The target is a DUF732 domain-containing protein from Nocardiopsaceae.

Target sequence: MRALTATLAALALTAATACGNSGPDLPEHEQAFLDALYEDAKQAGSGIHGLGDQDNLDLGYAVCEDLADGMAPTDVVASLQPAGEETPISKVASSLVGHADVYLCDTDE

Starting nanobody, numbered sequentially along the chain: QVQLVESGGALVQPGGSLRLSCAASGFTVKNGRIRWYRQAPGKEREWVAGMYEHYGLKSYEDSVKGRFTISRDDARNTVYLQMNSLKPEDTAVYYCNVPDGGSYWGQGTQVTVSS

The two are predicted to dock like this:
């Protein structure tokens, strides 16, 4: 069903991005991560896009390091949810961890 | 080379308090990520608290929220874990960890909460 998670990003592989690495300056998997994160953020009412693309990518790769260190995914989510008031990051922490795992964590390793 | 040295572990009674220290060298605590883990006998190491200053994050595992506070002293290049209202289930070896650059760990400091 939602099985292979699809790779809707394959559609984003339009030739426009393939001809130059200079288009939006992001690898396809990084753009796919940001696209998925920002879509979920709209639904959750999170302003996480306000951190900027690079900071959101840095968060995603930090998740990858935590998972590679053997940290349980639920603890990785909790590490993004500070005590007290909700933040743009805390509102989408589960989505951020899941999308990082799908799009970021097996590249360049 | 990053080196981390934990200290401050002791035997305390339930309800007591302790402050753990993690002194770092070869790594600037202001600029990086630092975390506390603990490992009780026979259990896997578990995350306790983390500081990720760039994002303004100080975060805690659910069972310690409201009781433990992570902080840092930039002049001493040291991170602290203030532990209040200690319970027997907090008994463990506590480690600090820097995940960046290859995941560095200290030697650990023993905390024992027992009457």
């Amino acid at each position: 069903m939602r099985a292979l998670t699809a790779t809707l990003a394959a559609l984003a592989l339009t030739a426009a991005t393939a001809c130059g690495n200079s288009g939006p300056d992001l690898p396809e998997h990084e753009q796919a991560f940001l696209d998925a994160l920002y879509e979920d953020a709209k639904q959750a009412g999170s302003g996480i896009h306000g951190l900027g693309d690079q900071d959101n990518l840095d968060l995603g790769y930090a998740v990858c390091e935590d998972l590679a260190d053997g940290m349980a995914p639920t603890d990785v989510v909790a590490s993004l949810q500070p005590a007290g008031e909700e933040t743009p990051i805390s509102k989408v922490a589960s989505s951020l961890v899941g999308h990082a795992d799908v799009y970021l964590c097996d590249t360049d390793e | 080379q990053v080196q981390l040295v934990e200290s401050g572990g002791a035997l305390v009674q339930p309800g007591g308090s302790l402050r753990l220290s993690c002194a770092a060298s070869g790594f600037t605590v202001k600029n990086g990520r630092i975390r506390w883990y603990r490992q009780a006998p026979g259990k896997e190491r578990e995350w306790v608290a983390g500081m990720y200053e760039h994002y303004g994050l100080k975060s805690y595992e659910d069972s310690v929220k409201g009781r433990f506070t992570i902080s840092r002293d930039d002049a001493r290049n040291t991170v602290y874990l203030q532990m209040n209202s200690l319970k027997p289930e907090d008994t463990a070896v506590y480690y600090c960890n820097v995940p960046d650059g290859g995941s560095y760990w200290g030697q650990g400091t023993q905390v024992t909460v027992s009457s």

Every structure and outcome here comes from computation, so "stronger" and "weaker" describe predictions rather than measured affinities.

## Step 1: R33E

What does R33E do to predicted affinity for the target?

Prediction: It lowers it. The binder's R33, in CDR1, forms salt bridges with the target's E65 and D66, and it rests against target A62 while hydrogen bonding to that residue's backbone. With glutamate there, the complex cannot be modelled reliably. The likely problem is that a negative charge now faces an acidic stretch of helix. The starting design remains the running best.

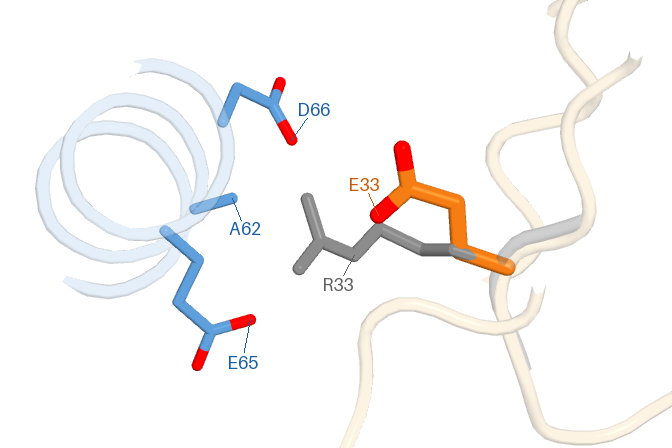
R33E, laid onto the earlier design's pose, with the old side chain in gray, the new one in orange and target A62, E65 and D66 in blue. Throughout, dashed lines are the polar contacts of just the one model drawn; only those that persist from model to model count as bonds in the text.

## Step 2: S59Y

Does S59Y leave the binder's predicted affinity intact?

Prediction: No, affinity drops. The binder's S59, in CDR2, sits against the target's S79 and hydrogen bonds to its backbone. The tyrosine variant has no trustworthy binding pose. Tyrosine also has a hydroxyl, but carries it at the far end of a bulky ring, probably a poor fit for such a close approach. Serine stays.

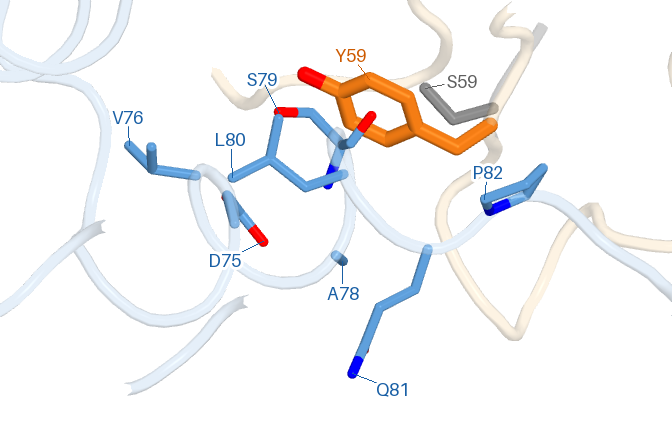
S59Y, laid onto the earlier design's pose, beside target D75, V76 and A78 through P82.

## Step 3: H54Q

With H54Q, would you expect a stronger or weaker binder?

Prediction: Weaker. The binder's H54, also in CDR2, hydrogen bonds to the target's D55. Glutamine can donate hydrogen bonds too, yet the variant's placement on the target is uncertain. Histidine's rigid ring may present its donor in a way that a flexible amide cannot match. The substitution is dropped.

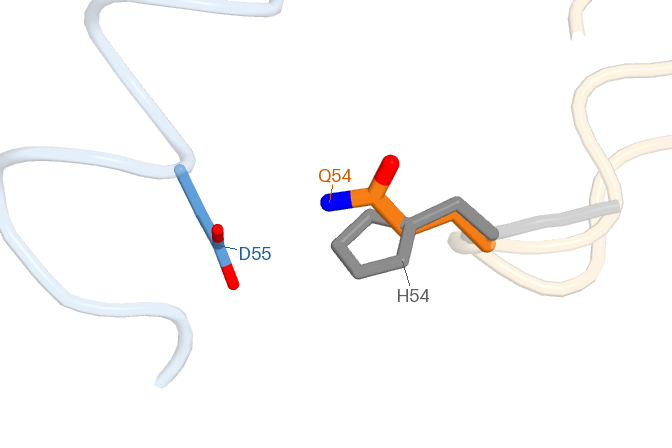
H54Q shown with target D55.

## Step 4: L57I

How does L57I affect predicted affinity?

Prediction: It raises it. The binder's L57, in CDR2, lies against the target's L80 and P82. Isoleucine holds on to L80 and gives up P82, while the nearby binder residue Y55 gains a contact with target L51. The side chain is still hydrophobic but branches closer to the backbone, which may help the loop settle onto this nonpolar patch. L57I joins the running best.

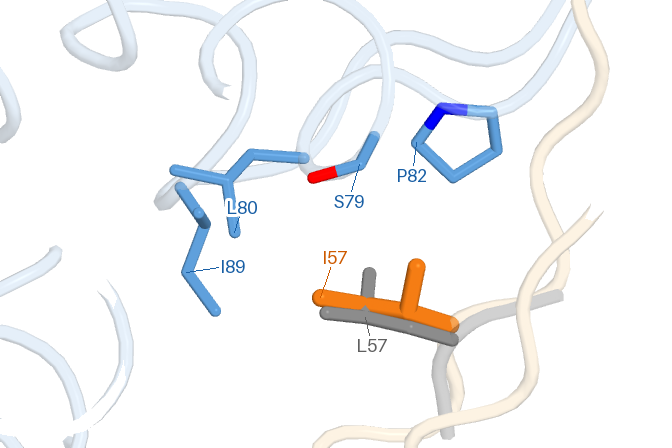
L57I among target S79, L80, P82 and I89.

## Step 5: P99K

Is predicted affinity unchanged after P99K?

Prediction: No, it actually increases. The binder's P99, in CDR3, only grazes the target's E65 and D66. Lysine lies along E65 and makes a salt bridge with target D69. Elsewhere, the binder's framework residue Y37 meets target M71, and binder D100 no longer sits close to the like-charged E65. A long, positive side chain seems well suited to this acidic surface. The running best now carries L57I+P99K.

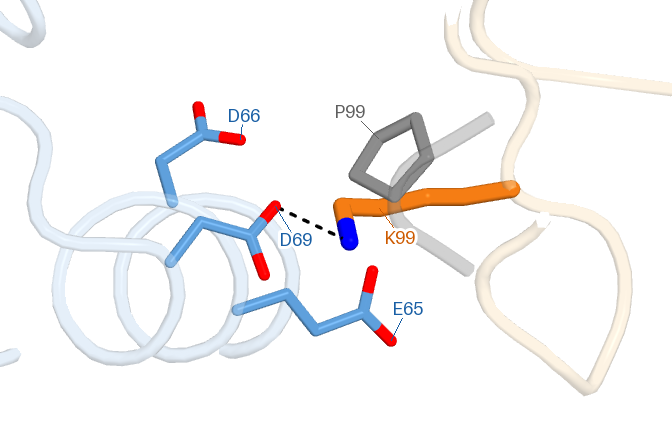
P99K facing target E65, D66 and D69.

## Step 6: Y55L

Would Y55L make the modelled binder stronger or weaker?

Prediction: Much weaker. The binder's Y55, in CDR2, nestles among the target's L51, D55, L59 and I89 and hydrogen bonds to the backbone of D55. Leucine touches only L59. The losses spread, too: binder H54 lets go of D55, and binder R33 loses its hydrogen bond to target A62. Being hydrophobic is apparently not enough here, and tyrosine stays.

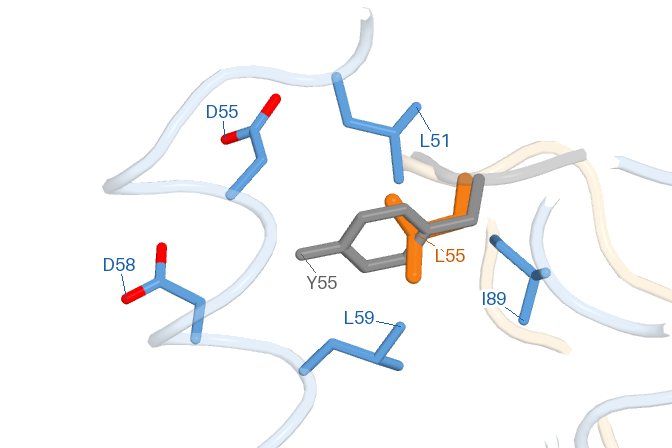
Y55L with target L51, D55, D58, L59 and I89.

## Step 7: Y55R

What happens to predicted affinity with Y55R?

Prediction: It falls sharply. Arginine offers length and a positive charge near the target's D55 and D58, but no dependable pose emerges. It probably cannot replace the broad ring that tyrosine lays against target L51, L59 and I89. The running best is unchanged.

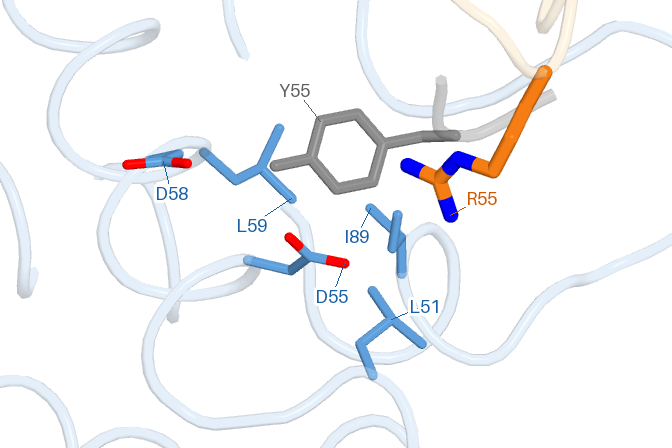
Y55R, laid onto the earlier design's pose, with target L51, D55, D58, L59 and I89.

## Step 8: S103A

Does the binder keep its predicted affinity with S103A?

Prediction: No, affinity drops. The binder's S103, in CDR3, just brushes the target's D69, and alanine makes no consistent contact with the target. Meanwhile, binder Y52 gains a hydrogen bond to target D66 and a contact with target L80. These contacts do not explain the decline. Serine is kept.

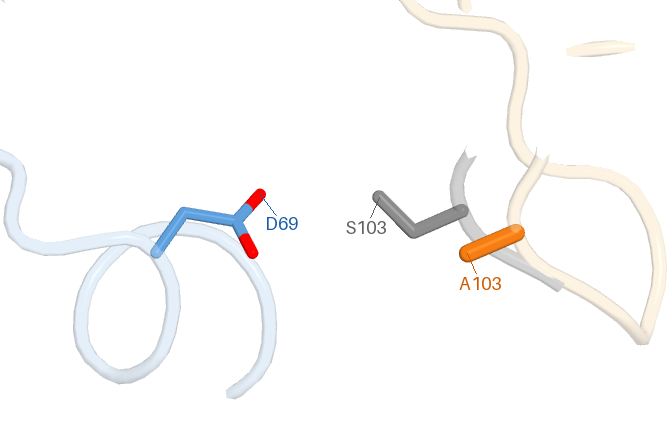
S103A shown with target D69.

## Step 9: R33Q

If R33Q were made, would you expect stronger or weaker binding?

Prediction: Much weaker. Glutamine still rests on the target's A62, but arginine's backbone hydrogen bond and its salt bridges to E65 and D66 are gone. The binder's Y37 also loses target M71, and its Y55 loses target L51.

New contacts do appear: binder K99 pairs with target D66, binder I57 reaches target I89, and binder Y55 hydrogen bonds to the backbone of target L59. They evidently do not compensate. Together with R33E, this suggests that the site needs a positive partner and that merely avoiding repulsion is not enough. Arginine stays.

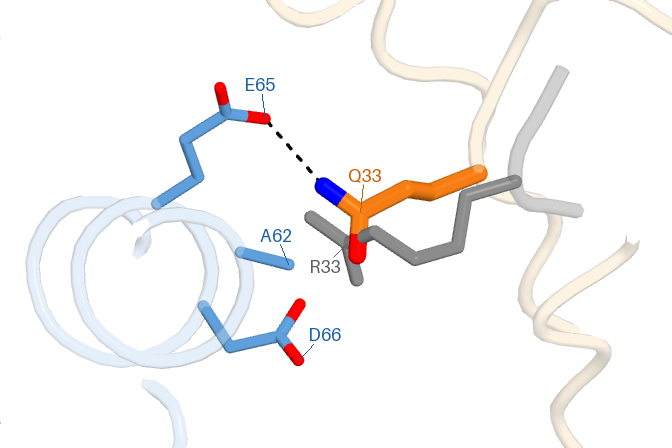
R33Q beside target A62, E65 and D66.

## Step 10: K99V

What does K99V do to modelled affinity?

Prediction: It lowers it. Valine makes only glancing contact with the target's E65 and cannot form lysine's salt bridge to D69. The contact between binder Y37 and target M71 disappears as well. Like the original proline, valine is short and uncharged, which probably leaves it little to offer these acidic residues. The running best keeps lysine.

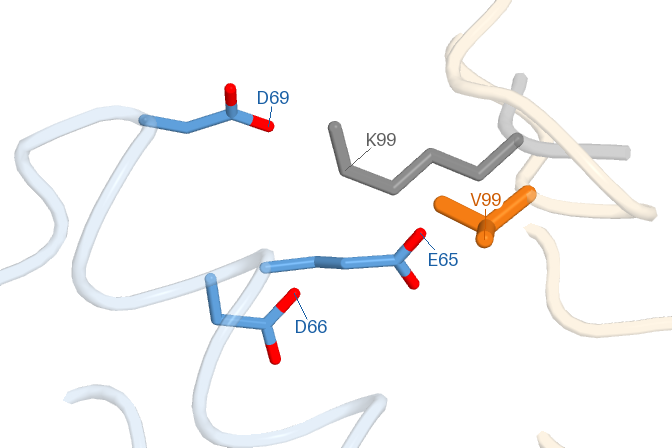
K99V with target E65, D66 and D69.

## Step 11: Y55K

Does Y55K preserve predicted affinity?

Prediction: No, affinity drops steeply. Lysine replaces the tyrosine that spans the target's L51, D55, L59 and I89, and the model no longer places the binder with confidence. As with arginine, a flexible, charged side chain seems a poor stand-in for an aromatic ring in a largely hydrophobic spot. Y55 remains.

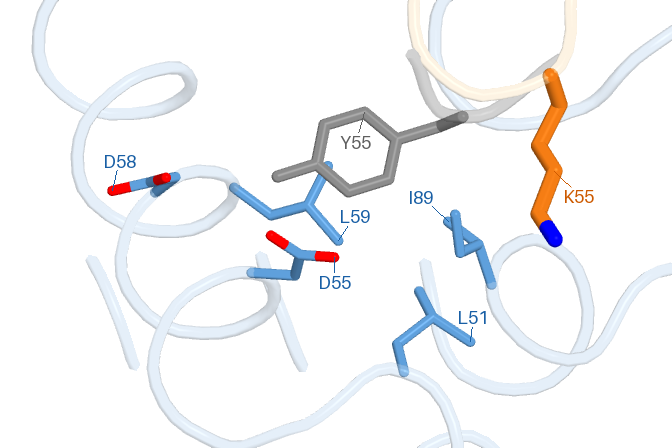
Y55K among target L51, D55, D58, L59 and I89.

## Step 12: K99N

Would you expect a stronger or weaker binder from K99N?

Prediction: Weaker. Asparagine maintains contact with the target's E65, but the salt bridge to D69 goes, and binder Y37 again loses target M71. Binder Y55 picks up a hydrogen bond to the backbone of target L59, and binder K65 meets target A83, without making up the difference. Proline, valine and asparagine all trail lysine, which points to charge and reach as the useful properties. Lysine stays.

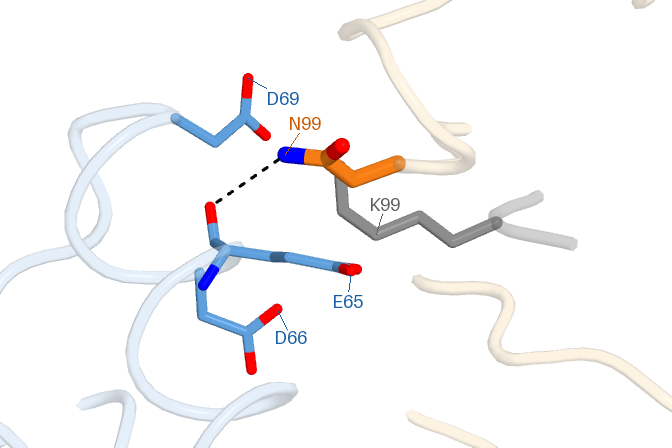
K99N facing target E65, D66 and D69.

## Step 13: K58I

How does predicted affinity respond to K58I?

Prediction: It rises. The binder's K58, in CDR2, skims the target's P82 and A83, and isoleucine skims only P82, so direct contacts do not account for the gain. Next door, however, binder I57 now reaches target I89. The benefit may be indirect, with the branched residue steadying this part of CDR2. The running best becomes L57I+K58I+P99K.

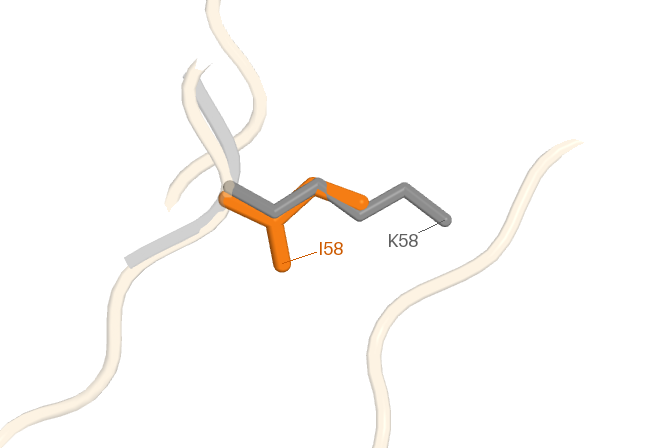
K58I, with no target residue near enough to be drawn.

## Step 14: Y52F

Does Y52F leave predicted affinity intact?

Prediction: No, affinity drops. In the running best, the binder's Y52, in CDR2, lies against the target's L59, A62 and L80. Phenylalanine retains L59 and A62 but loses L80. The only chemical difference is the hydroxyl, which may extend the side chain's reach or help orient its ring. Tyrosine is retained.

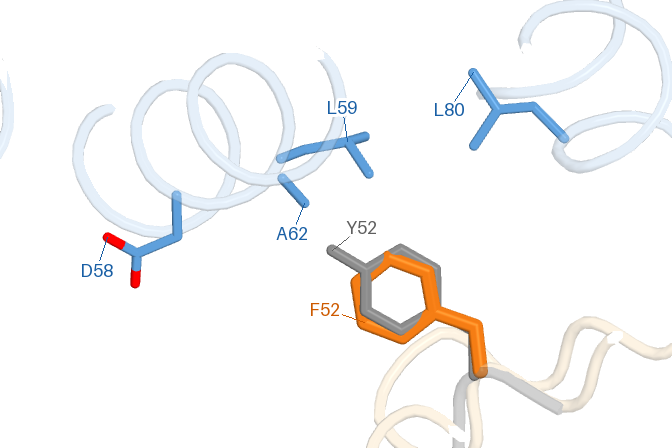
Y52F with target D58, L59, A62 and L80.

## Step 15: Y52V

If Y52V were made, would the modelled binder be stronger or weaker?

Prediction: Much weaker. With valine in place of the tyrosine that covers target L59, A62 and L80, no convincing pose is found. Losing the whole ring costs more than losing just the hydroxyl, probably because valine is too small to span these residues. The running best stands.

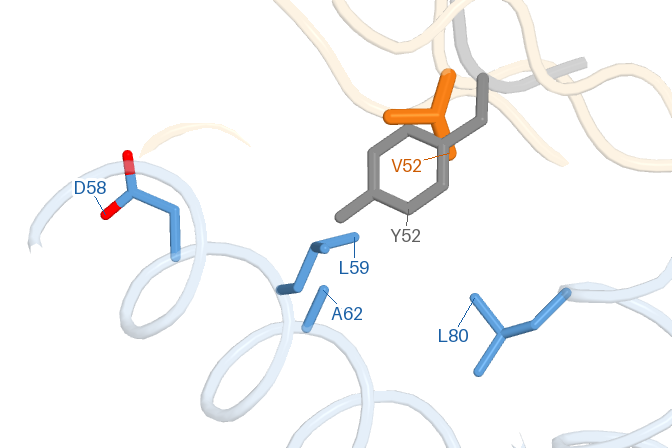
Y52V beside target D58, L59, A62 and L80.

## Step 16: Y55R

What does Y55R do to predicted affinity now that the running best includes K58I?

Prediction: It lowers it sharply. This time there is a pose to inspect. Arginine touches the target's D55 and L59 and forms salt bridges with D55 and D58. But tyrosine's contacts with target L51 and I89 vanish, along with its backbone hydrogen bond, and binder H54 loses its hold on D55. The new salt bridges seem to be worth less than what they displace. Tyrosine stays.

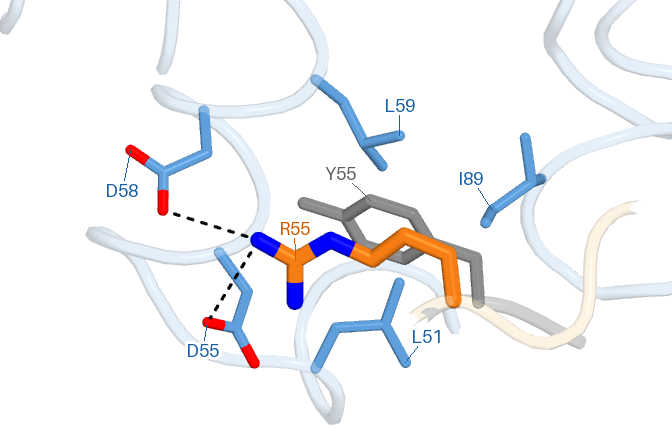
Y55R with target L51, D55, D58, L59 and I89.

## What this target wants

The best design overall is L57I+K58I+P99K. It is predicted to bind far better than the starting nanobody, with moderate confidence in the modelled interface.

Final sequence: QVQLVESGGALVQPGGSLRLSCAASGFTVKNGRIRWYRQAPGKEREWVAGMYEHYGIISYEDSVKGRFTISRDDARNTVYLQMNSLKPEDTAVYYCNVKDGGSYWGQGTQVTVSS

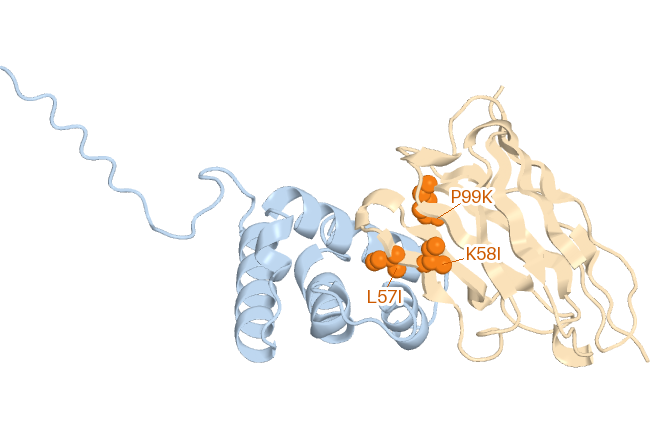
The final complex, with the target in pale blue, the binder in pale orange and the side chains that differ from the start as orange spheres.

The predictions favor long, positive side chains opposite the target's acidic E65, D66 and D69. The binder's R33 and K99 fill that role, supported by a salt bridge from R35, which was never varied. Avoid neutral replacements at 33 and 99, and an acidic one at 33.

Against the target's hydrophobic L51, L59, L80 and I89, the predictions favor tyrosine at binder positions 52 and 55 and isoleucine at 57. Avoid shrinking either tyrosine, or trading Y55 for a positive charge, even with aspartates nearby. Isoleucine is also favored at 58, perhaps indirectly.

The binder's H54 and S59 supply hydrogen bonds to target D55 and S79, and the predictions prefer them to glutamine and bulky tyrosine, respectively. Serine also beats alanine at 103, for unclear reasons. Finally, the binder's framework aromatics Y37 and W47 meet target M71, with W47 also covering D75, A78 and S79, though neither was tested by substitution.